Designing a minibinder against Salisediminibacterium MutT

The starting design is a helical minibinder of 84 residues that rests its second and third helices against the target, DNA mismatch repair protein MutT from Salisediminibacterium.

Starting design: NNLNKENLTPEDKARLKKEAEAYARINNGFMNELKAIKRKIKALKKSGSASKEELKALEKQAEAKRKLVYEASSKAAKAVVLYQ

Target: MSVLQAKIVVKAYAVYQGKGLVVHRTGKYAKWECPGGKVDVGEDLEAALVREVFEETGLSIVPGRLLYATLVSVENDLPYLVLTYSGTAASAQVELSDEHDAFEWVDERTFIQIMPKDIRKAFLEHGVFEQIKERA

Modelled complex:
Amino acid sequence: MSVLQAKIVVKAYAVYQGKGLVVHRTGKYAKWECPGGKVDVGEDLEAALVREVFEETGLSIVPGRLLYATLVSVENDLPYLVLTYSGTAASAQVELSDEHDAFEWVDERTFIQIMPKDIRKAFLEHGVFEQIKERA
Amino acid sequence: NNLNKENLTPEDKARLKKEAEAYARINNGFMNELKAIKRKIKALKKSGSASKEELKALEKQAEAKRKLVYEASSKAAKAVVLYQ
């Protein structure tokens, strides 16, 4: 019996003053998304989250709870295990890397309106906004 | 500051908020300096007017500043987590 192999991706719903950060990916696969990226070999999951968010946005977040996990199929590659965390930011000042061309600090309504269907559905099904309102 | 979140007084929360704001201001200053260095590197690469050694020195300065941004931002965020 074999076990699943996957690449690990960490994403943050980073919050500042009640709003979450979304970033717009450039290029062929342009879309709004939460910042984050792949976990390197030997890297702790939350360390990868902090590193990737900082690299992409200039924010150094404090990771919070794991909000949900999803398995995403990728054509001709290993699937991605996507782990989405909450995160706390202390500033709205963002400097994007070249991977993104826009960002917004959005409330829940705007998040639902602009995010791709799969992310919108996952946030709603897992009660992400309810989890964010409950502080732990 | 190792205060228990459940035992925070209004005075404790006010102090932590001021601490978060102070680190956020420090972070903003470092971020502005980093942005200036990165703009200079980009301009010099585009013009071709700097040696590889000069560009390497500027990139080292940018990386040092990025570490300061990281530290200040992290301290600010940790303080926010405590008072919220």

On binder helix 2, N28, M31, N32, K35 and K38 meet the target's loops around G58, Q93 and E95. On helix 3, R66, V69 and Y70 gather around target F54, S73 hydrogen-bonds to the backbone of target S60, and K78, V80 and V81 cover target V62, T88 and A90. All structures and binding outcomes here are a computer model's predictions, not measurements.

1. Q: What happens when the binder takes N32T and K35Y on helix 2, with R66W on helix 3?
A: Predicted affinity falls sharply, and the starting design stays the baseline. Originally N32 hydrogen-bonds to target Q93, K35 lies against target E95, and R66 against target F54. The variant cannot be placed reliably, so its contacts cannot show which replacement does the harm.

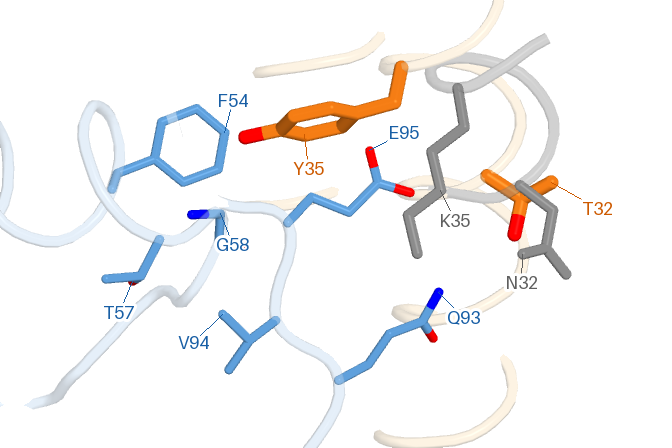
K35Y and N32T near target Q93, V94 and E95, with old side chains gray, new ones orange and target residues blue. Here and below, any dashes link polar atoms that lie close in one sampled model; a bond that most other predictions lack is treated as absent in the text.

2. Q: How does Y70F, on binder helix 3, fare?
A: It outperforms the baseline in silico and is carried forward. Phenylalanine keeps tyrosine's contacts with target V50, F54 and S60, though a backbone hydrogen bond to S60 disappears. This largely nonpolar patch probably suits a ring with no hydroxyl to pull out of water.

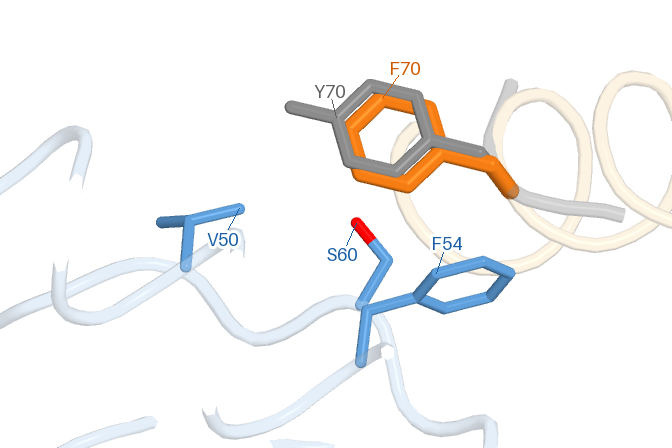
Y70F beside target V50, F54 and S60.

3. Q: What do F70L, A77G and K78R do together on binder helix 3?
A: The variant underperforms by a wide margin in silico and is set aside. In the baseline, F70 covers the target's F54 patch, A77 brushes the surface near target V62, and K78 leans on V62. No dependable pose remains. Losing the ring or loosening the helix with glycine could each contribute.

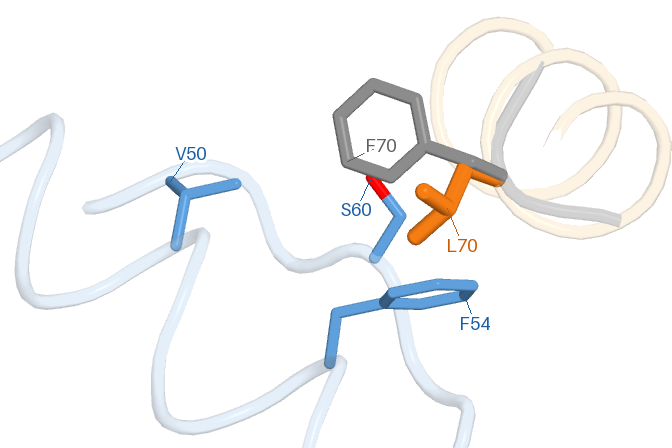
F70L laid onto the earlier design's pose, with target V50, F54 and S60.

4. Q: What follows from V80A, near the end of binder helix 3?
A: Predicted affinity drops steeply, so valine stays. V80 sits against target T88 and A90, whereas the alanine variant has no clear placement. A lone methyl group is probably too short to reach across to those residues.

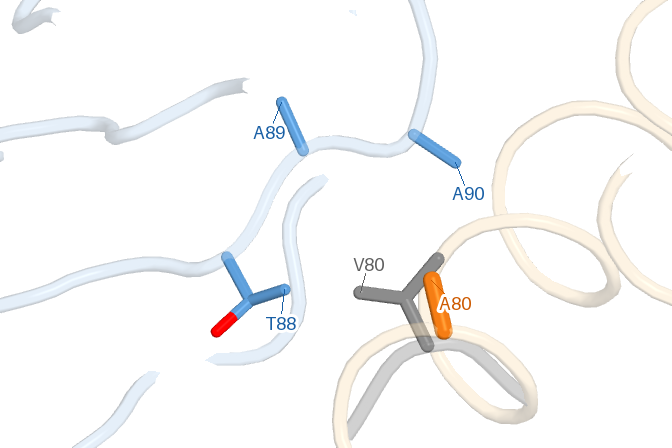
V80A laid onto the earlier design's pose, with target T88, A89 and A90.

5. Q: How does the neighbouring binder replacement V81L do?
A: It greatly underperforms in silico, leaving the baseline unchanged. V81 nestles against the target's strand residues V62 and T88, but with leucine the binder finds no convincing position. Both side chains are hydrophobic, so leucine's longer reach or different branching is the likely problem.

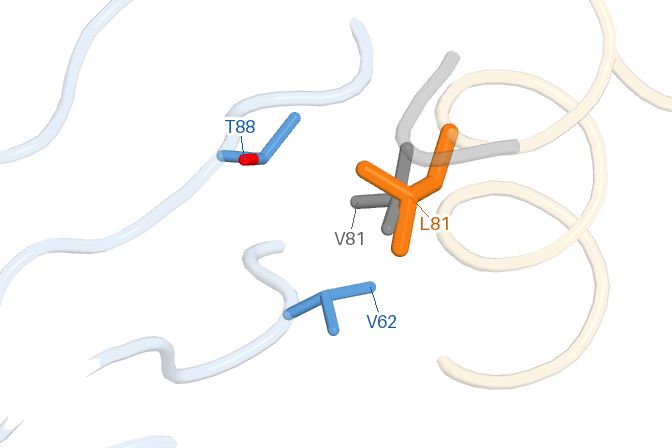
V81L beside target V62 and T88.

6. Q: What if the binder combines N28Y on helix 2 with F70H and A77L on helix 3?
A: There is a large fall in predicted affinity, and none is kept. Baseline N28 hydrogen-bonds to target S91 and touches Q93, F70 meets the target's nonpolar patch, and A77 only skims the surface. The variant's pose is unresolved. Added bulk at 28 or 77, or a more polar ring at 70, might be responsible.

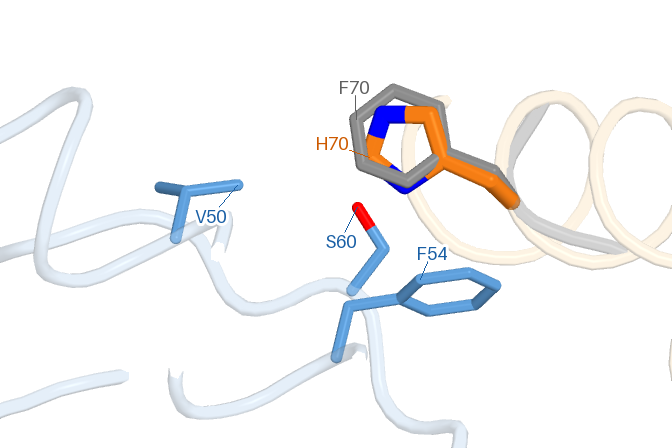
F70H laid onto the earlier design's pose, with target V50, F54 and S60.

7. Q: What does the binder replacement F70A do alone?
A: Predicted affinity falls far below the baseline's, and F70 remains. Without the ring that lies against target V50, F54 and S60, no trustworthy complex emerges. Because nothing else changes, this round suggests that the ring's broad hydrophobic surface anchors helix 3.

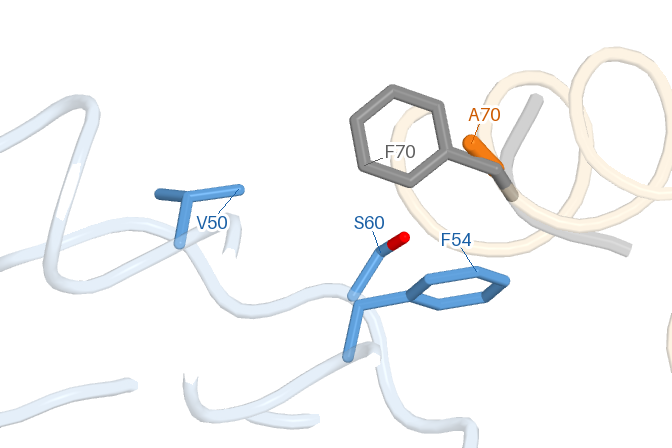
F70A beside target V50, F54 and S60.

8. Q: How does binder helix 3 respond to A76M?
A: The design underperforms heavily in silico and is dropped. Alanine only grazes target A90, and the methionine variant cannot be positioned with confidence. A light contact need not mean spare room, and the long side chain may crowd the target's loop.

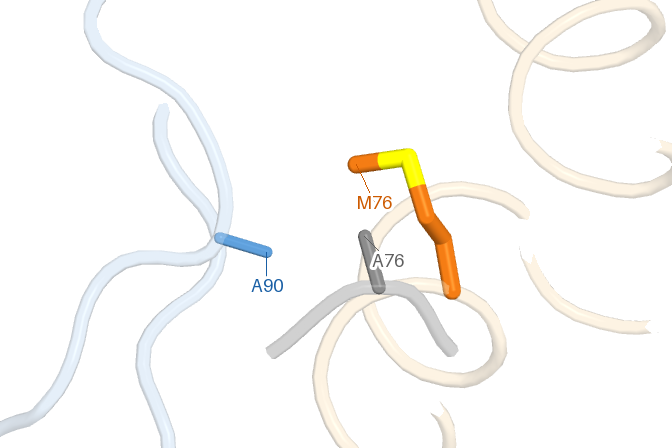
A76M beside target A90.

9. Q: What about K35Y by itself, on binder helix 2?
A: Predicted affinity falls, so lysine is retained. Tyrosine still rests on target E95 and adds a hydrogen bond to its backbone, while binder F70 gains a backbone hydrogen bond to target S60. These gains do not explain the result. Lysine's positive charge may simply be a better match for acidic E95.

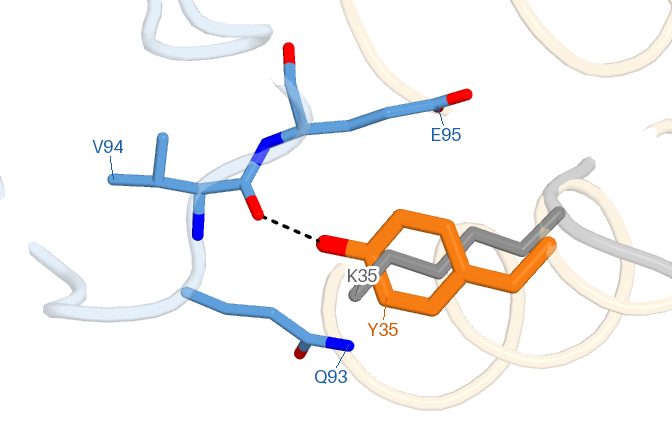
K35Y beside target Q93, V94 and E95.

10. Q: What is the effect of N27H, also on binder helix 2?
A: Predicted affinity rises, and H27 joins the baseline. Asparagine scarcely reaches target S91, whereas histidine hydrogen-bonds to the backbone of target G58. The larger polar side chain plausibly spans a gap to the loops, where backbone groups are available as partners.

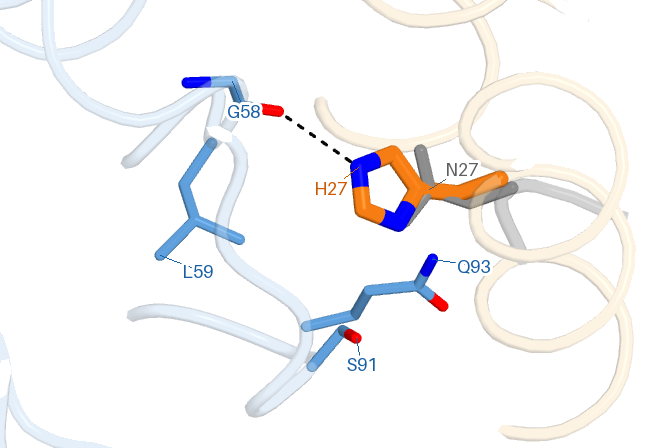
N27H among target G58, L59, S91 and Q93.

11. Q: How do A24V and N28K on binder helix 2 fare with V69D on helix 3?
A: Predicted affinity is about level, and the baseline stands. V24 turns a faint touch on target A90 into fuller contact with A90 and S91. K28 stays against target Q93 but lacks the hydrogen bond to S91, and D69 meets target F54 as valine does. Binder H27 also loses its bond to target G58, and binder K38 its salt bridge to target E95. Gains and losses may cancel.

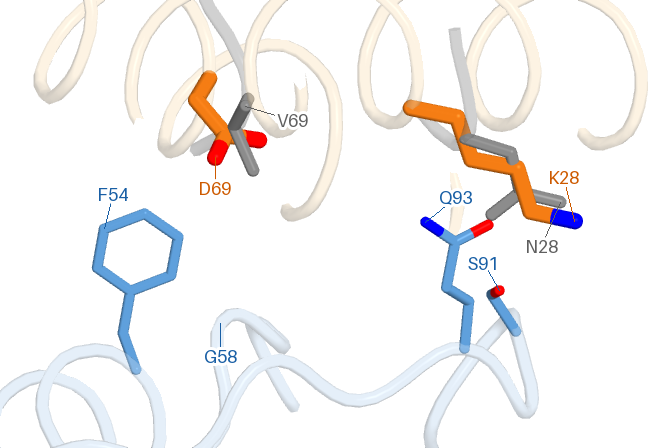
N28K and V69D with target F54, G58, S91 and Q93.

12. Q: What comes of V81A on binder helix 3?
A: It underperforms in silico, so V81 stays. Alanine still touches target V62 and T88, and binder A77 gains contact with target I61, but the smaller side chain presumably buries less surface. Taken with round 5, this suggests a site fitted to valine's size.

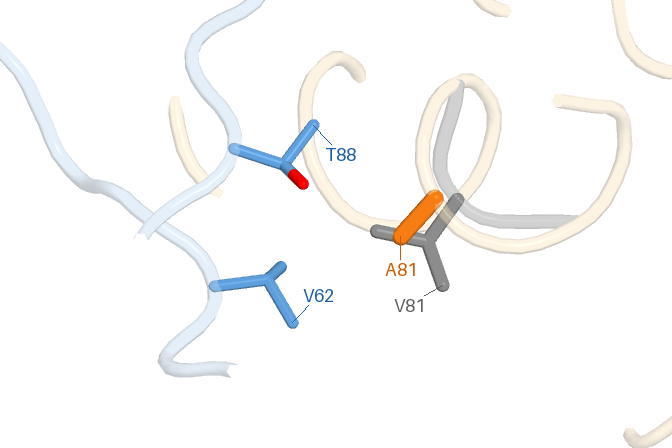
V81A beside target V62 and T88.

13. Q: What happens with I26K and N28D on binder helix 2, plus V80I on helix 3?
A: The combination outperforms the baseline in silico, and all three are carried forward. Position 26 makes no lasting target contact before or after. D28 preserves the hydrogen bond to target S91 and the contact with Q93, while I80 covers target T88 and A90 as valine does. Binder H27 trades its bond to target G58 for one to the Q93 backbone and settles against S91, and binder K35 bonds to the backbone of target V94. A snugger fit along this loop may help, but no single replacement can be credited.

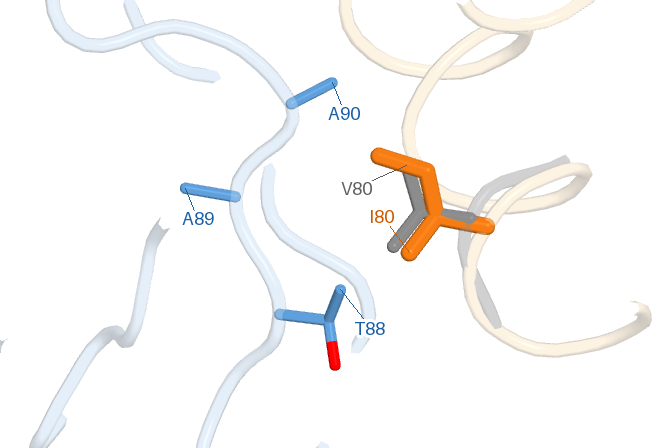
V80I beside target T88, A89 and A90.

14. Q: How does the pair S74A and A77M do on binder helix 3?
A: Predicted affinity falls a long way, and both are discarded. S74 lightly brushes target S60, and A77 lies just at the edge of target S60, V62, T88 and A90. The variant has no reliable pose. Methionine may overfill that space, although position 77 is never changed alone in these rounds.

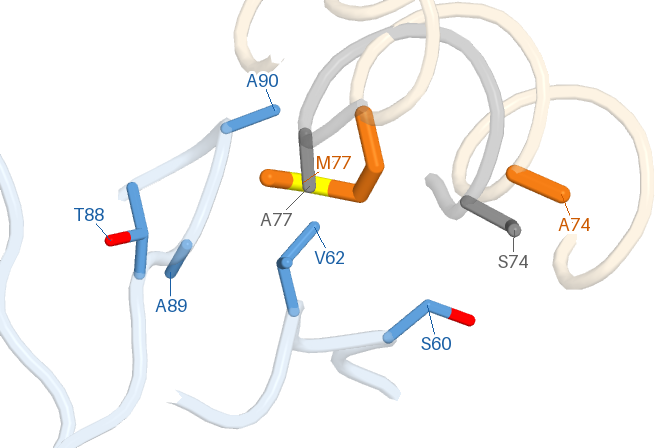
A77M and S74A with target S60, V62, T88 and A90.

15. Q: What if the binder pairs A24I on helix 2 with F70Y on helix 3?
A: It underperforms markedly in silico, and the baseline holds. I24 makes firmer contact with target A90 than alanine does. Y70 keeps the ring against target V50, F54 and S60 and restores the backbone hydrogen bond to S60. These contacts do not account for so large a loss. Round 2 makes the hydroxyl a suspect, but isoleucine may contribute too.

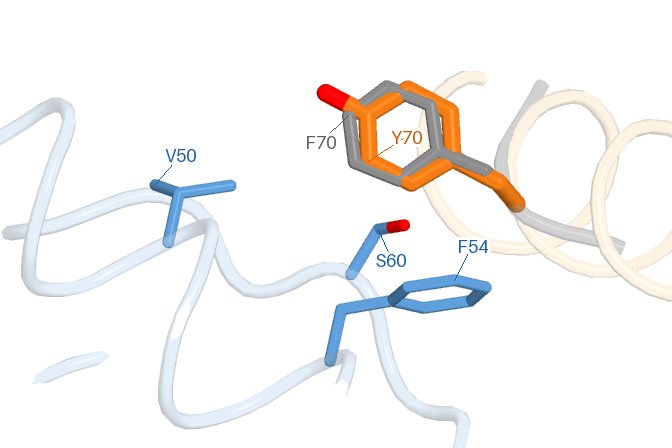
F70Y beside target V50, F54 and S60.

16. Q: What do R66M and A76G bring to binder helix 3?
A: Predicted affinity rises, and both enter the baseline. Methionine takes over arginine's contact with target F54, glycine remains marginal to target A90, and binder A77 now rests on target V62. An uncharged chain may suit the aromatic ring, or glycine may let the helix sit closer; this round cannot separate the two.

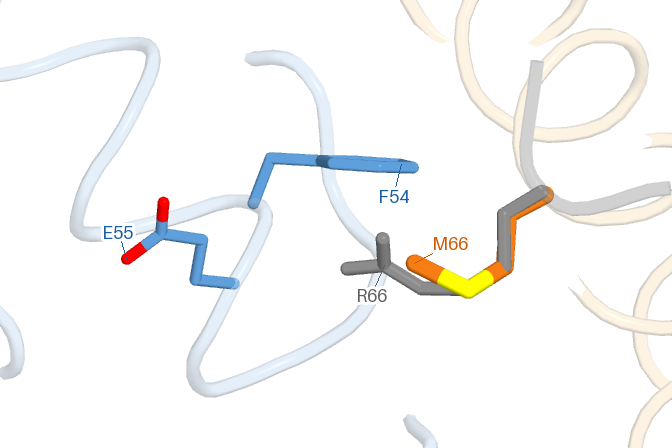
R66M beside target F54 and E55.

17. Q: How do D12E and N32D on binder helix 2 fare alongside G76A on helix 3?
A: The variant underperforms in silico and is not kept. Position 12 has no stable target contact either way. D32 hydrogen-bonds to target Q93, which N32 now hardly reaches. Position 76 still only grazes target A90, but binder A77 loses its hold on target V62. That fits a preference for minimal bulk at 76, without isolating it.

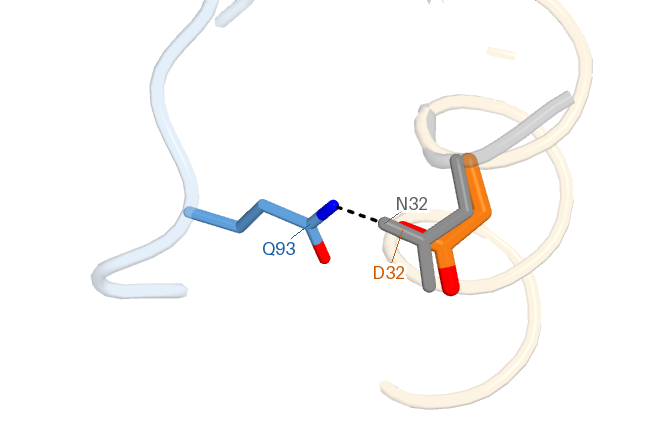
N32D beside target Q93.

The best design overall comes from round 16 and far outperforms the start in silico. It carries I26K, N27H, N28D, R66M, Y70F, A76G and V80I.

Final design: NNLNKENLTPEDKARLKKEAEAYARKHDGFMNELKAIKRKIKALKKSGSASKEELKALEKQAEAKMKLVFEASSKGAKAIVLYQ

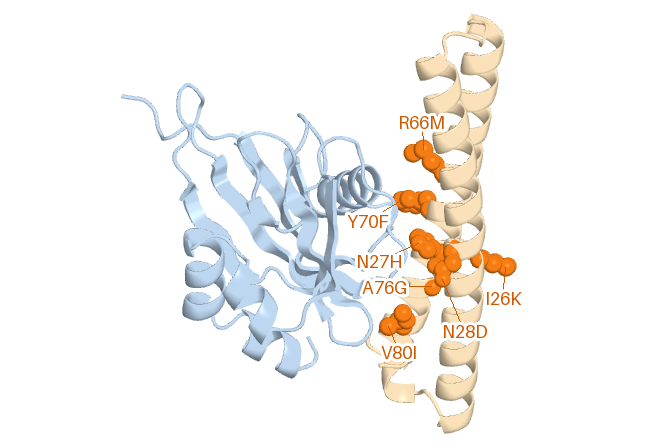
The whole final complex, with the target pale blue, the binder pale orange and side chains that differ from the start as orange spheres.

Against this target, the predictions favor a closely fitted, mostly hydrophobic face on binder helix 3. The clearest preferences are phenylalanine at 70 against target V50, F54 and S60, valine or isoleucine at 80 against target T88 and A90, and valine at 81 against target V62 and T88. The best design also sets M66 and V69 beside target F54, keeps S73 bonded to the backbone of target S60, and has small residues at 76 and 77.

On binder helix 2, the predictions favor polar side chains that reach the target's loops: histidine at 27 and lysine at 35, the latter beside target E95. In the best design they are accompanied by D28, bonded to target S91, and by M31, which lies across target G58, Q93 and E95.

The predictions argue against alanine at binder positions 70, 80 and 81, leucine at 81, methionine at 76, and tyrosine at 35 or 70. Bulk at 77 is also suspect, though it appears only in combinations. An added hydrogen bond alone is a poor guide, since several variants gain one while predicted affinity falls.